Editing a nanobody against a leucine-rich repeat domain-containing protein from Lachnospiraceae

Target sequence: MSDQLNEIGDRAFFGCGSLDLLIIPDSVTKIGQDAFTGTNKQFIIQCSFGSYAEEYARKNKIKYQLV

Starting nanobody, numbered sequentially along the chain like the target: QVQLQESGGGLVQAGGSLRLSCATSTHSLRRYTFAWFRQAPGKEREFVAVLRLGGGSADYANSVKNRFTISRDNAKNTVYLQMNSLKPEDTAVYYCAASEVYSEDYSTSEYTNWGQGTQVTVSS

The predicted pose of the binder on its target:
Amino acid sequence: MSDQLNEIGDRAFFGCGSLDLLIIPDSVTKIGQDAFTGTNKQFIIQCSFGSYAEEYARKNKIKYQLV
Amino acid sequence: QVQLQESGGGLVQAGGSLRLSCATSTHSLRRYTFAWFRQAPGKEREFVAVLRLGGGSADYANSVKNRFTISRDNAKNTVYLQMNSLKPEDTAVYYCAASEVYSEDYSTSEYTNWGQGTQVTVSS
């Protein structure tokens, strides 16, 4: 993510099978539909404890790691 | 690498309770997810319980839900499994496992660090 807005848009990383890792900052409070659909099984979100991204990753069964 | 050592296993009558301990070599328990798995004779290791990253929530296998509780003590760098209302089918070697990466896929391949196991035997 560059220093973008407070959200990740619909299908932003749809089908990105080569994406291994993404740091999602605390400022992100919305992630759109199918944003990570089709990413590889080893894809990991890095995020802060208690962040929106952590809860999003958990609820959507995406691997995550606290940074 | 975080090192894990289980203790607290033993022989107990059905309906009884045991608390397993998993001593860890880390002072930063919150950076790890911890899980308990168990392996009965002739079976593969199966998921029992997980404490998610940060220690804010837990999940359980259906067979142990409402009977077992996973928890941690940050001051003692230790993870626990409280086992109540034990049944003979709970007899197994219980393993503590850890990873810095959390996944709702509770397969053994998601865990990078394992203890040696502690035997729990539940008699009728």
């Amino acid at each position: 993510m560059s220093d973008q807005l407070n959200e990740i848009g619909d299908r932003a990383f749809f089908g990105c099978g080569s994406l291994d890792l993404l740091i999602i900052p605390d400022s992100v409070t919305k992630i759109g539909q199918d944003a990570f659909t089709g990413t590889n099984k080893q894809f990991i979100i890095q995020c802060s404890f208690g962040s929106y991204a952590e809860e999003y990753a958990r609820k959507n069964k995406i691997k995550y790691q606290l940074v | 690498q975080v090192q894990l050592q289980e203790s607290g296993g033993g022989l107990v009558q059905a309906g009884g309770s045991l608390r397993l301990s998993c001593a860890t070599s880390t002072h930063s328990l919150r950076r790890y997810t911890f899980a308990w798995f168990r392996q009965a004779p002739g079976k593969e290791r199966e998921f029992v319980a997980v404490l998610r990253l940060g220690g804010g929530s837990a999940d359980y296998a259906n067979s142990v839900k409402n009977r077992f509780t996973i928890s941690r003590d940050n001051a003692k760098n230790t993870v626990y499994l409280q086992m109540n209302s034990l049944k003979p089918e709970d007899t197994a070697v219980y393993y503590c496992a850890a990873s810095e990466v959390y996944s709702e896929d509770y397969s053994t391949s998601e865990y990078t660090n394992w203890g040696q196991g502690t035997q729990v035997t539940v008699s009728s």

All structures here are computed, and every effect on binding is a prediction from a model's scoring of the interface, not a measurement.

1. The starting binder is the first reference. In its CDR3, Y102 lies against target Y64 and shares a backbone hydrogen bond with it, while E110 forms a salt bridge with target K63. What does Y102V+E110Y do? Prediction: The mutant is far inferior by the score, and the model cannot place it reliably. Losing the ring, the charge pair or both could be responsible.

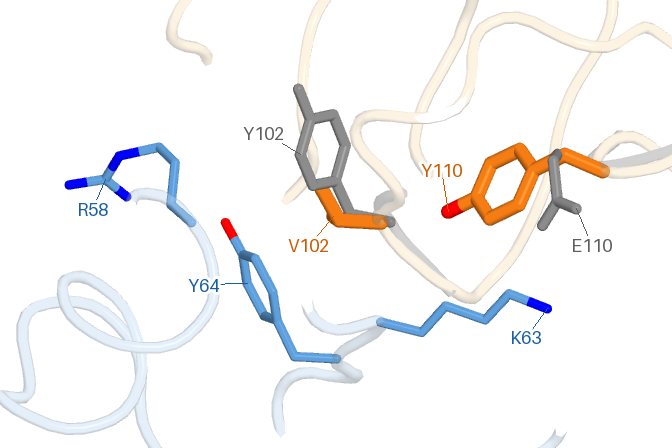
Y102V+E110Y near target R58, K63 and Y64, with old side chains gray, new ones orange and target residues blue. Dashes in these pictures mark polar contacts in a single prediction; a bond that most other predictions lack is treated as absent in the text.

2. Binder E100, also in CDR3, only grazes target Y64 and Q65, whereas Y102 rests on Y64. How does E100I+Y102D fare? Prediction: By the score it is inferior, with no dependable binding position. A short, charged aspartate may be a poor partner for the target's ring, though the isoleucine could also contribute.

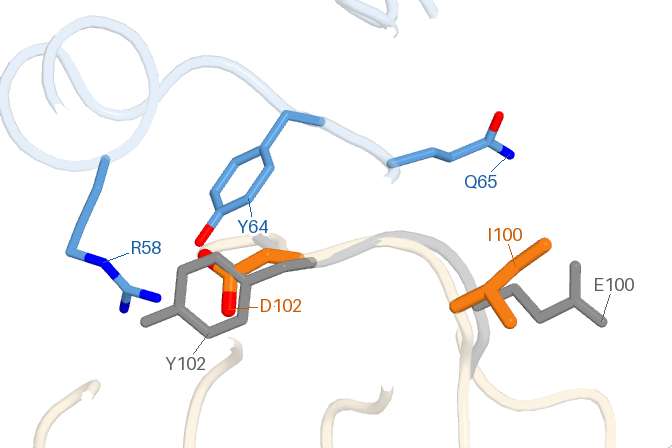
E100I+Y102D near target R58, Y64 and Q65.

3. In CDR1, binder R31 hydrogen-bonds to the backbone of target L66. What if it changes along with the tyrosine on target Y64, in R31E+Y102M? Prediction: The score is about level, so the reference stays. M102 keeps both the packing and the backbone bond with Y64, suggesting that a long, flexible side chain can stand in for the ring. E31 makes no lasting contact, and binder R52 leaves the similarly charged target R58.

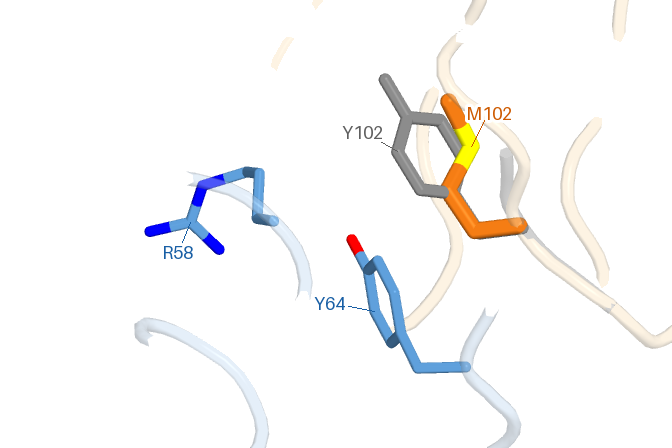
Y102M near target R58 and Y64.

4. Binder R30 in CDR1 just brushes target L66, and Y102 still sits on target Y64. How does R30H+Y102L compare? Prediction: This mutant scores as inferior, and its placement is uncertain. Since methionine is tolerated at 102, hydrophobicity alone may not suffice and shape may matter, but the histidine cannot be ruled out.

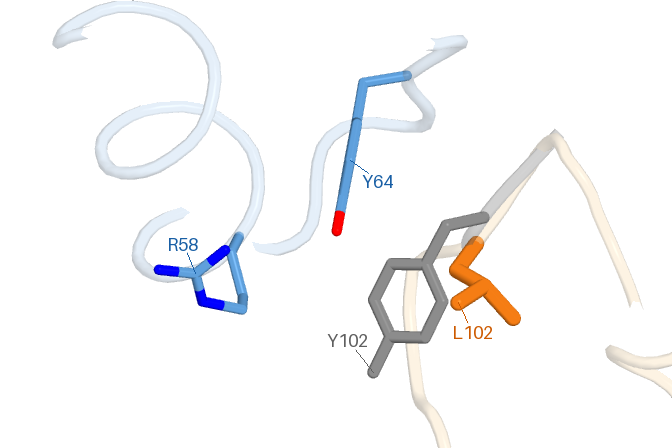
Y102L near target R58 and Y64.

5. Take the same binder residues, R30 at the edge of target L66 and Y102 on target Y64. What comes of R30F+Y102W? Prediction: The mutant is superior by the score and becomes the reference. F30 packs against L66. W102 keeps the backbone bond and spreads over target R58, K61, I62 and Y64, while binder R52 leaves R58 and binder V101 leaves target I44. The broad indole probably suits the hydrocarbon stems of the target's arginine and lysine, although either edit may supply the gain.

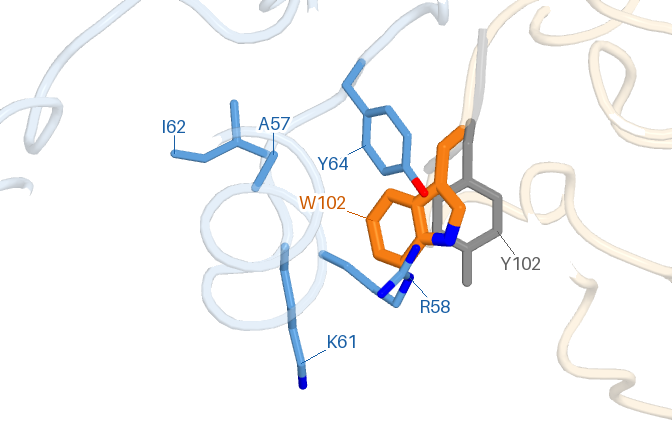
Y102W near target A57, R58, K61, I62 and Y64.

6. Binder Y32 in CDR1 has no stable contact with the target, and E100 only skims target Y64 and Q65. Does Y32L+E100L matter? Prediction: The score rates it superior, and both leucines are carried forward. L32 still makes no lasting contact and L100 remains marginal, so the contacts do not explain the gain.

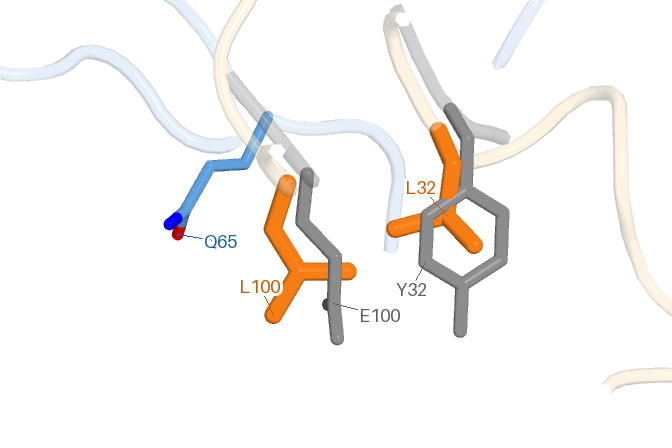
Y32L+E100L near target Q65.

7. Binder F30 rests on target L66, G54 in CDR2 grazes target F49 and L66, and W102 covers target R58, K61 and Y64. What happens with F30R+G54A+W102Y? Prediction: It is inferior by a wide margin. A54 packs against F49, but R30 makes no stable contact and Y102 no longer reaches K61. Reduced coverage is a plausible cause, though the edits cannot be separated.

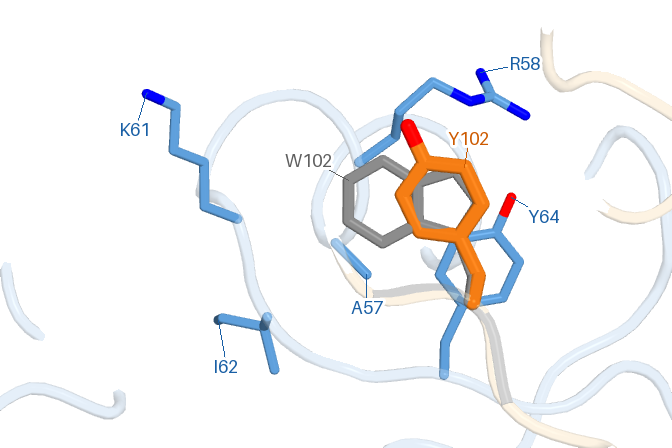
W102Y near target A57, R58, K61, I62 and Y64.

8. Binder L29 in CDR1 has no lasting hold on the target, R31 bonds to the backbone of target L66, and G54 lies just beside target F49 and L66. What about L29F+R31I+G54R? Prediction: Superior by the score, this mutant is the new reference. Binder F29 and R54 both pack on F49, and R54 forms a salt bridge with target E54 despite nearing the positive target R58. I31 makes no stable contact. Binder L32 takes over target Y64 and L66 from binder L53, and F30 reaches target V67. The gain may come from covering F49, pairing charges or this wider rearrangement.

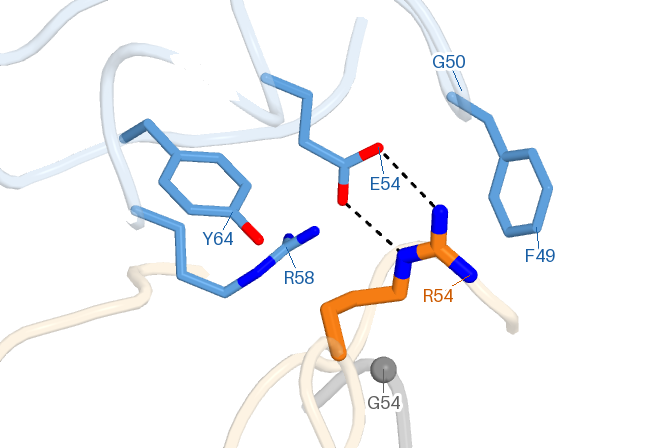
G54R near target F49, G50, E54, R58 and Y64, with the old binder laid onto the new pose.

9. Binder F29 and R54 now share target F49, with R54 also paired to target E54. What does F29D+R54S do? Prediction: The score marks it inferior. S54 hydrogen-bonds to target E54, R58 and Y64, but D29 has no stable contact and binder F30 loses target V67. The new bonds apparently do not make up for the lost packing and salt bridge.

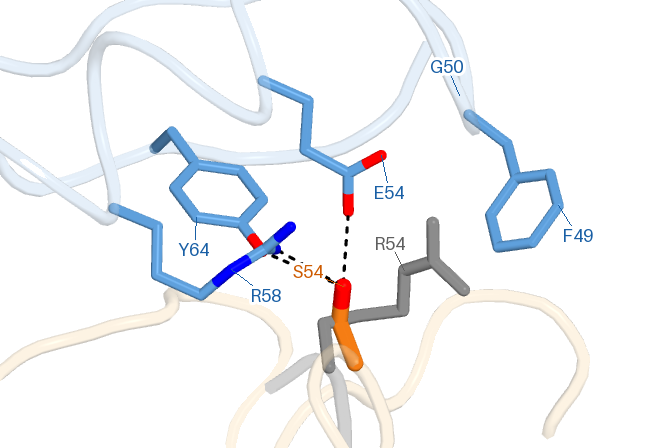
R54S near target F49, G50, E54, R58 and Y64.

10. Binder R54 lies on target F49, between the oppositely charged target E54 and R58, and S103 in CDR3 touches target K63. How does R54D+S103D fare? Prediction: It proves far inferior by the score. D54 forms a salt bridge with R58, D103 forms one with K63, and binder W102 adds target I62. Yet neither position 54 nor binder F29 covers F49 any longer, and binder F30 loses target V67. The lost packing probably outweighs the new charge pairs.

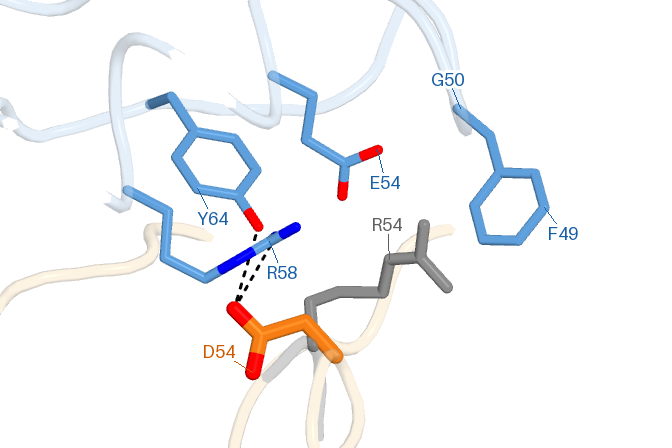
R54D near target F49, G50, E54, R58 and Y64.

11. Binder L32 sits against target Y64 and L66, while R54 engages target F49 and E54. What follows from L32G+R54Y? Prediction: The mutant is markedly inferior, with no reliable placement. Glycine offers no side chain for packing and tyrosine no charge for a salt bridge, so either edit could be the cause.

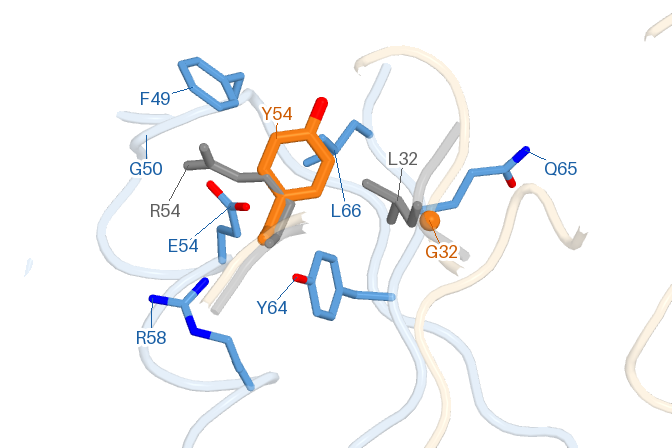
L32G+R54Y near target F49, E54, R58, Y64 and L66.

12. Next to binder R54, which contacts target F49 and E54, G55 in CDR2 only brushes target R58. How does R54K+G55R compare? Prediction: The score puts it far below the reference. K54 stays on F49 but lacks the salt bridge, binder R55 presses its positive charge against R58, and binder F30 loses target V67. Lysine may lack arginine's reach and geometry, and repulsion may add to the cost.

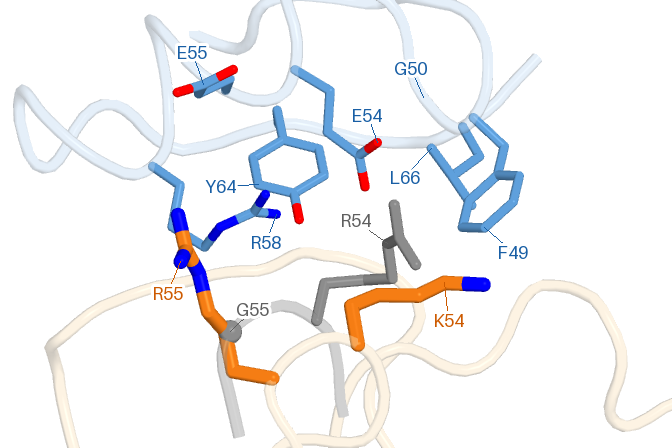
R54K+G55R near target F49, E54, R58 and Y64.

13. Binder L32 contacts target Y64 and L66, and W102 spans target R58, K61 and Y64. What is the effect of L32F+W102H? Prediction: This mutant is greatly inferior, and the model settles on no trustworthy arrangement. Phenylalanine may crowd the leucine's space, while histidine offers less surface than tryptophan.

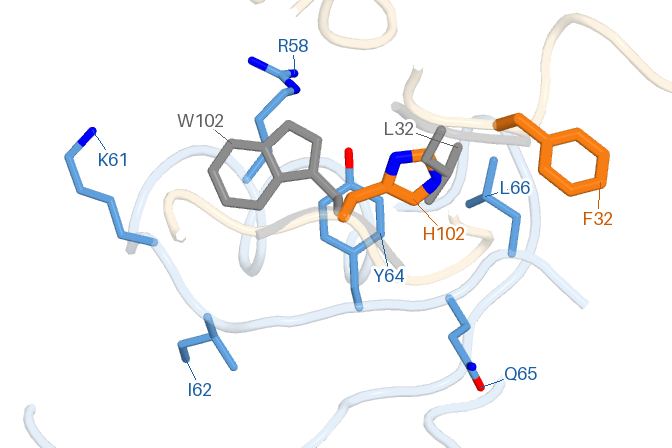
L32F+W102H near target R58, K61, Y64 and L66.

14. Suppose the leucine on target Y64 and L66 changes along with binder E110, the partner of target K63. Where does L32F+E110F land? Prediction: It is far inferior by the score and cannot be placed with confidence. Both mutants carrying F32 fare badly, which fits crowding, but each also alters another contact, here the salt bridge.

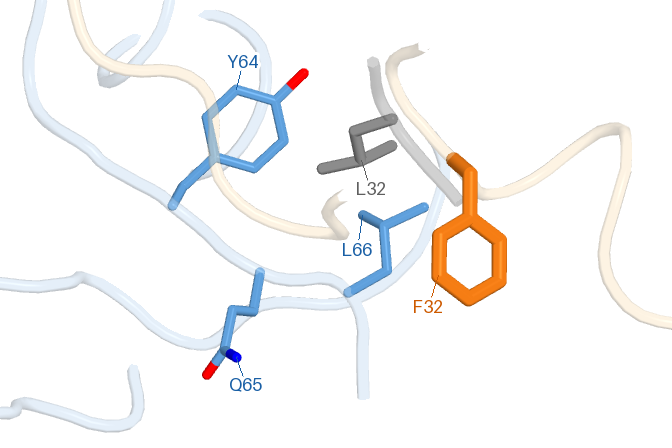
L32F near target Y64, Q65 and L66, with the mutant laid onto the reference's pose.

15. Binder F30 packs against target L66 and V67, whereas Y106 in CDR3 has no stable target contact. What does F30R+Y106T do? Prediction: The score finds it superior, making it the reference. R30 only grazes L66 and V67, and T106 makes no lasting contact, so these contacts leave the gain unexplained. The ring at 30 appears dispensable in this setting.

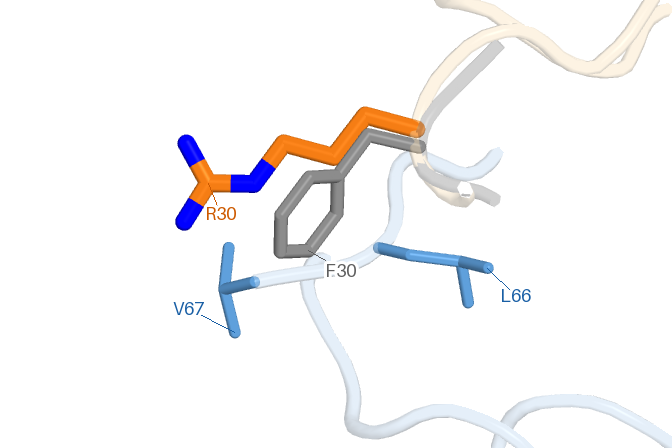
F30R near target L66 and V67.

16. Binder R54 now packs on target F49 and R58 while pairing with target E54, and E110 pairs with target K63. How about R54D+E110N? Prediction: The result is inferior by the score. D54 forms a salt bridge with R58 but leaves F49 and E54, and N110 keeps only a hydrogen bond to K63. Binder R30 gains packing on target L66 as F29 loses it. Aspartate again seems too short to do arginine's job, though the lost pairing at 110 may also count.

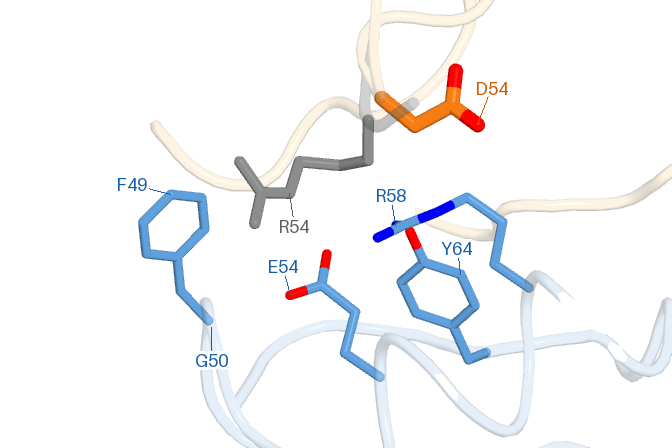
R54D near target F49, G50, E54, R58 and Y64.

17. Binder R54 contacts target F49, E54 and R58, G55 skims R58, and D105 in CDR3 skims target K41 and K63. What comes of R54N+G55Y+D105S? Prediction: It scores as inferior. N54 retains F49, Y55 packs on target E54 and R58, and S105 has no stable contact. As with lysine at 54, touching F49 without the salt bridge may not be enough.

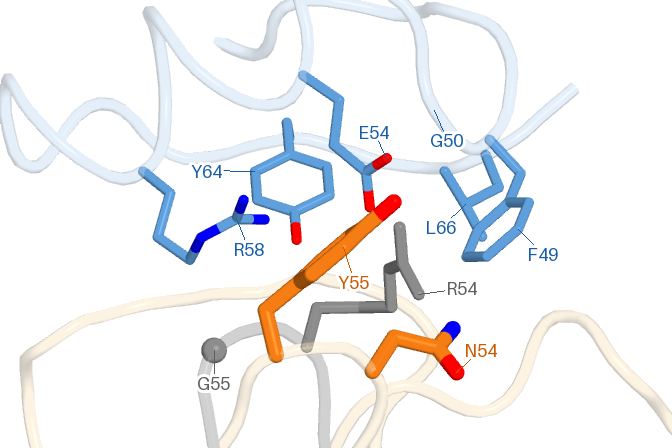
R54N+G55Y near target F49, E54, R58 and Y64.

18. In CDR3, binder L100 grazes target Y64 and Q65, W102 covers target R58, K61 and Y64, and E104 rests on K61. How does L100G+W102Y+E104D fare? Prediction: By the score, the mutant is inferior. G100 remains marginal and Y102 keeps R58, Y64 and the backbone bond, but Y102 misses K61 and D104 scarcely reaches it. Uncovering that lysine is a plausible reason.

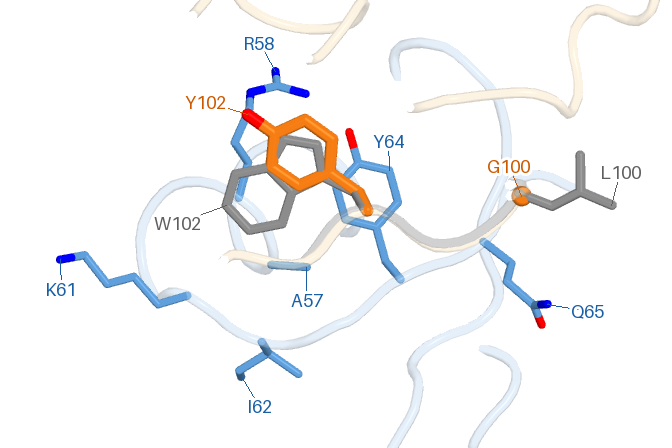
L100G+W102Y near target R58, K61, Y64 and Q65.

19. Binder G55 just brushes target R58, and T112 in CDR3 has no lasting target contact. Does G55D+T112A matter? Prediction: The score is essentially unchanged, and the reference stays. D55 only grazes R58 without forming a salt bridge, and A112 makes no stable contact, although binder W102 adds target I62. Both edits probably lie too far toward the edge to count for much.

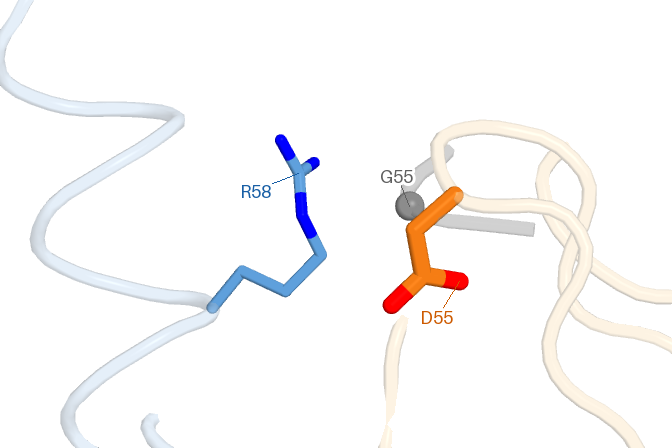
G55D near target R58.

The best design is mutant 15, far superior to the start by the score and with a confidently predicted interface. It carries L29F+R31I+Y32L+G54R+E100L+Y102W+Y106T, with position 30 back to its original arginine.

Final sequence: QVQLQESGGGLVQAGGSLRLSCATSTHSFRILTFAWFRQAPGKEREFVAVLRLRGGSADYANSVKNRFTISRDNAKNTVYLQMNSLKPEDTAVYYCAASLVWSEDTSTSEYTNWGQGTQVTVSS

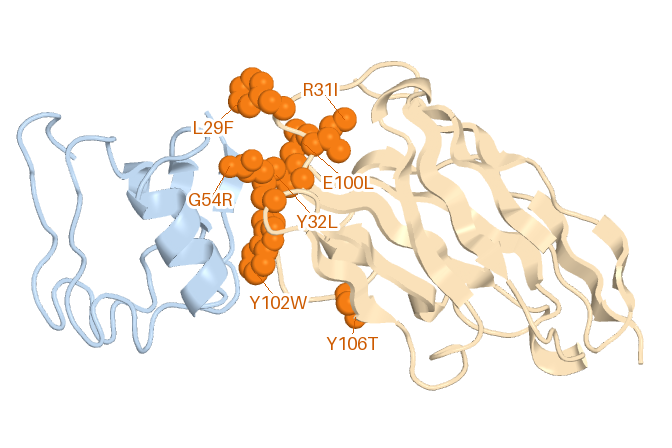
The whole final complex, with the target pale blue, the binder pale orange and side chains that differ from the start as orange spheres.

What does this target want from a binder? Every mutant combines edits, so the preferences at single positions are inferences. In CDR3, the predictions favor tryptophan at 102, covering target R58, K61 and Y64 while its backbone bonds to Y64. Around it, binder V101 packs on target K63 and Q65, S103 on K63 and E104 on K61, and E110 supplies a negative partner for K63.

In CDR2, they favor arginine at 54, which can both lie on target F49 and pair with target E54. In CDR1, they favor phenylalanine at 29 against target F49 and L66, and a medium-sized aliphatic leucine at 32 against target Y64 and L66.

The predictions argue against replacing binder R54, even with lysine, and against glycine or phenylalanine at 32, smaller side chains at 102, loss of the charge at 110 and arginine at 55 beside target R58. They also discourage adding salt bridges or hydrogen bonds at the expense of packing on target F49.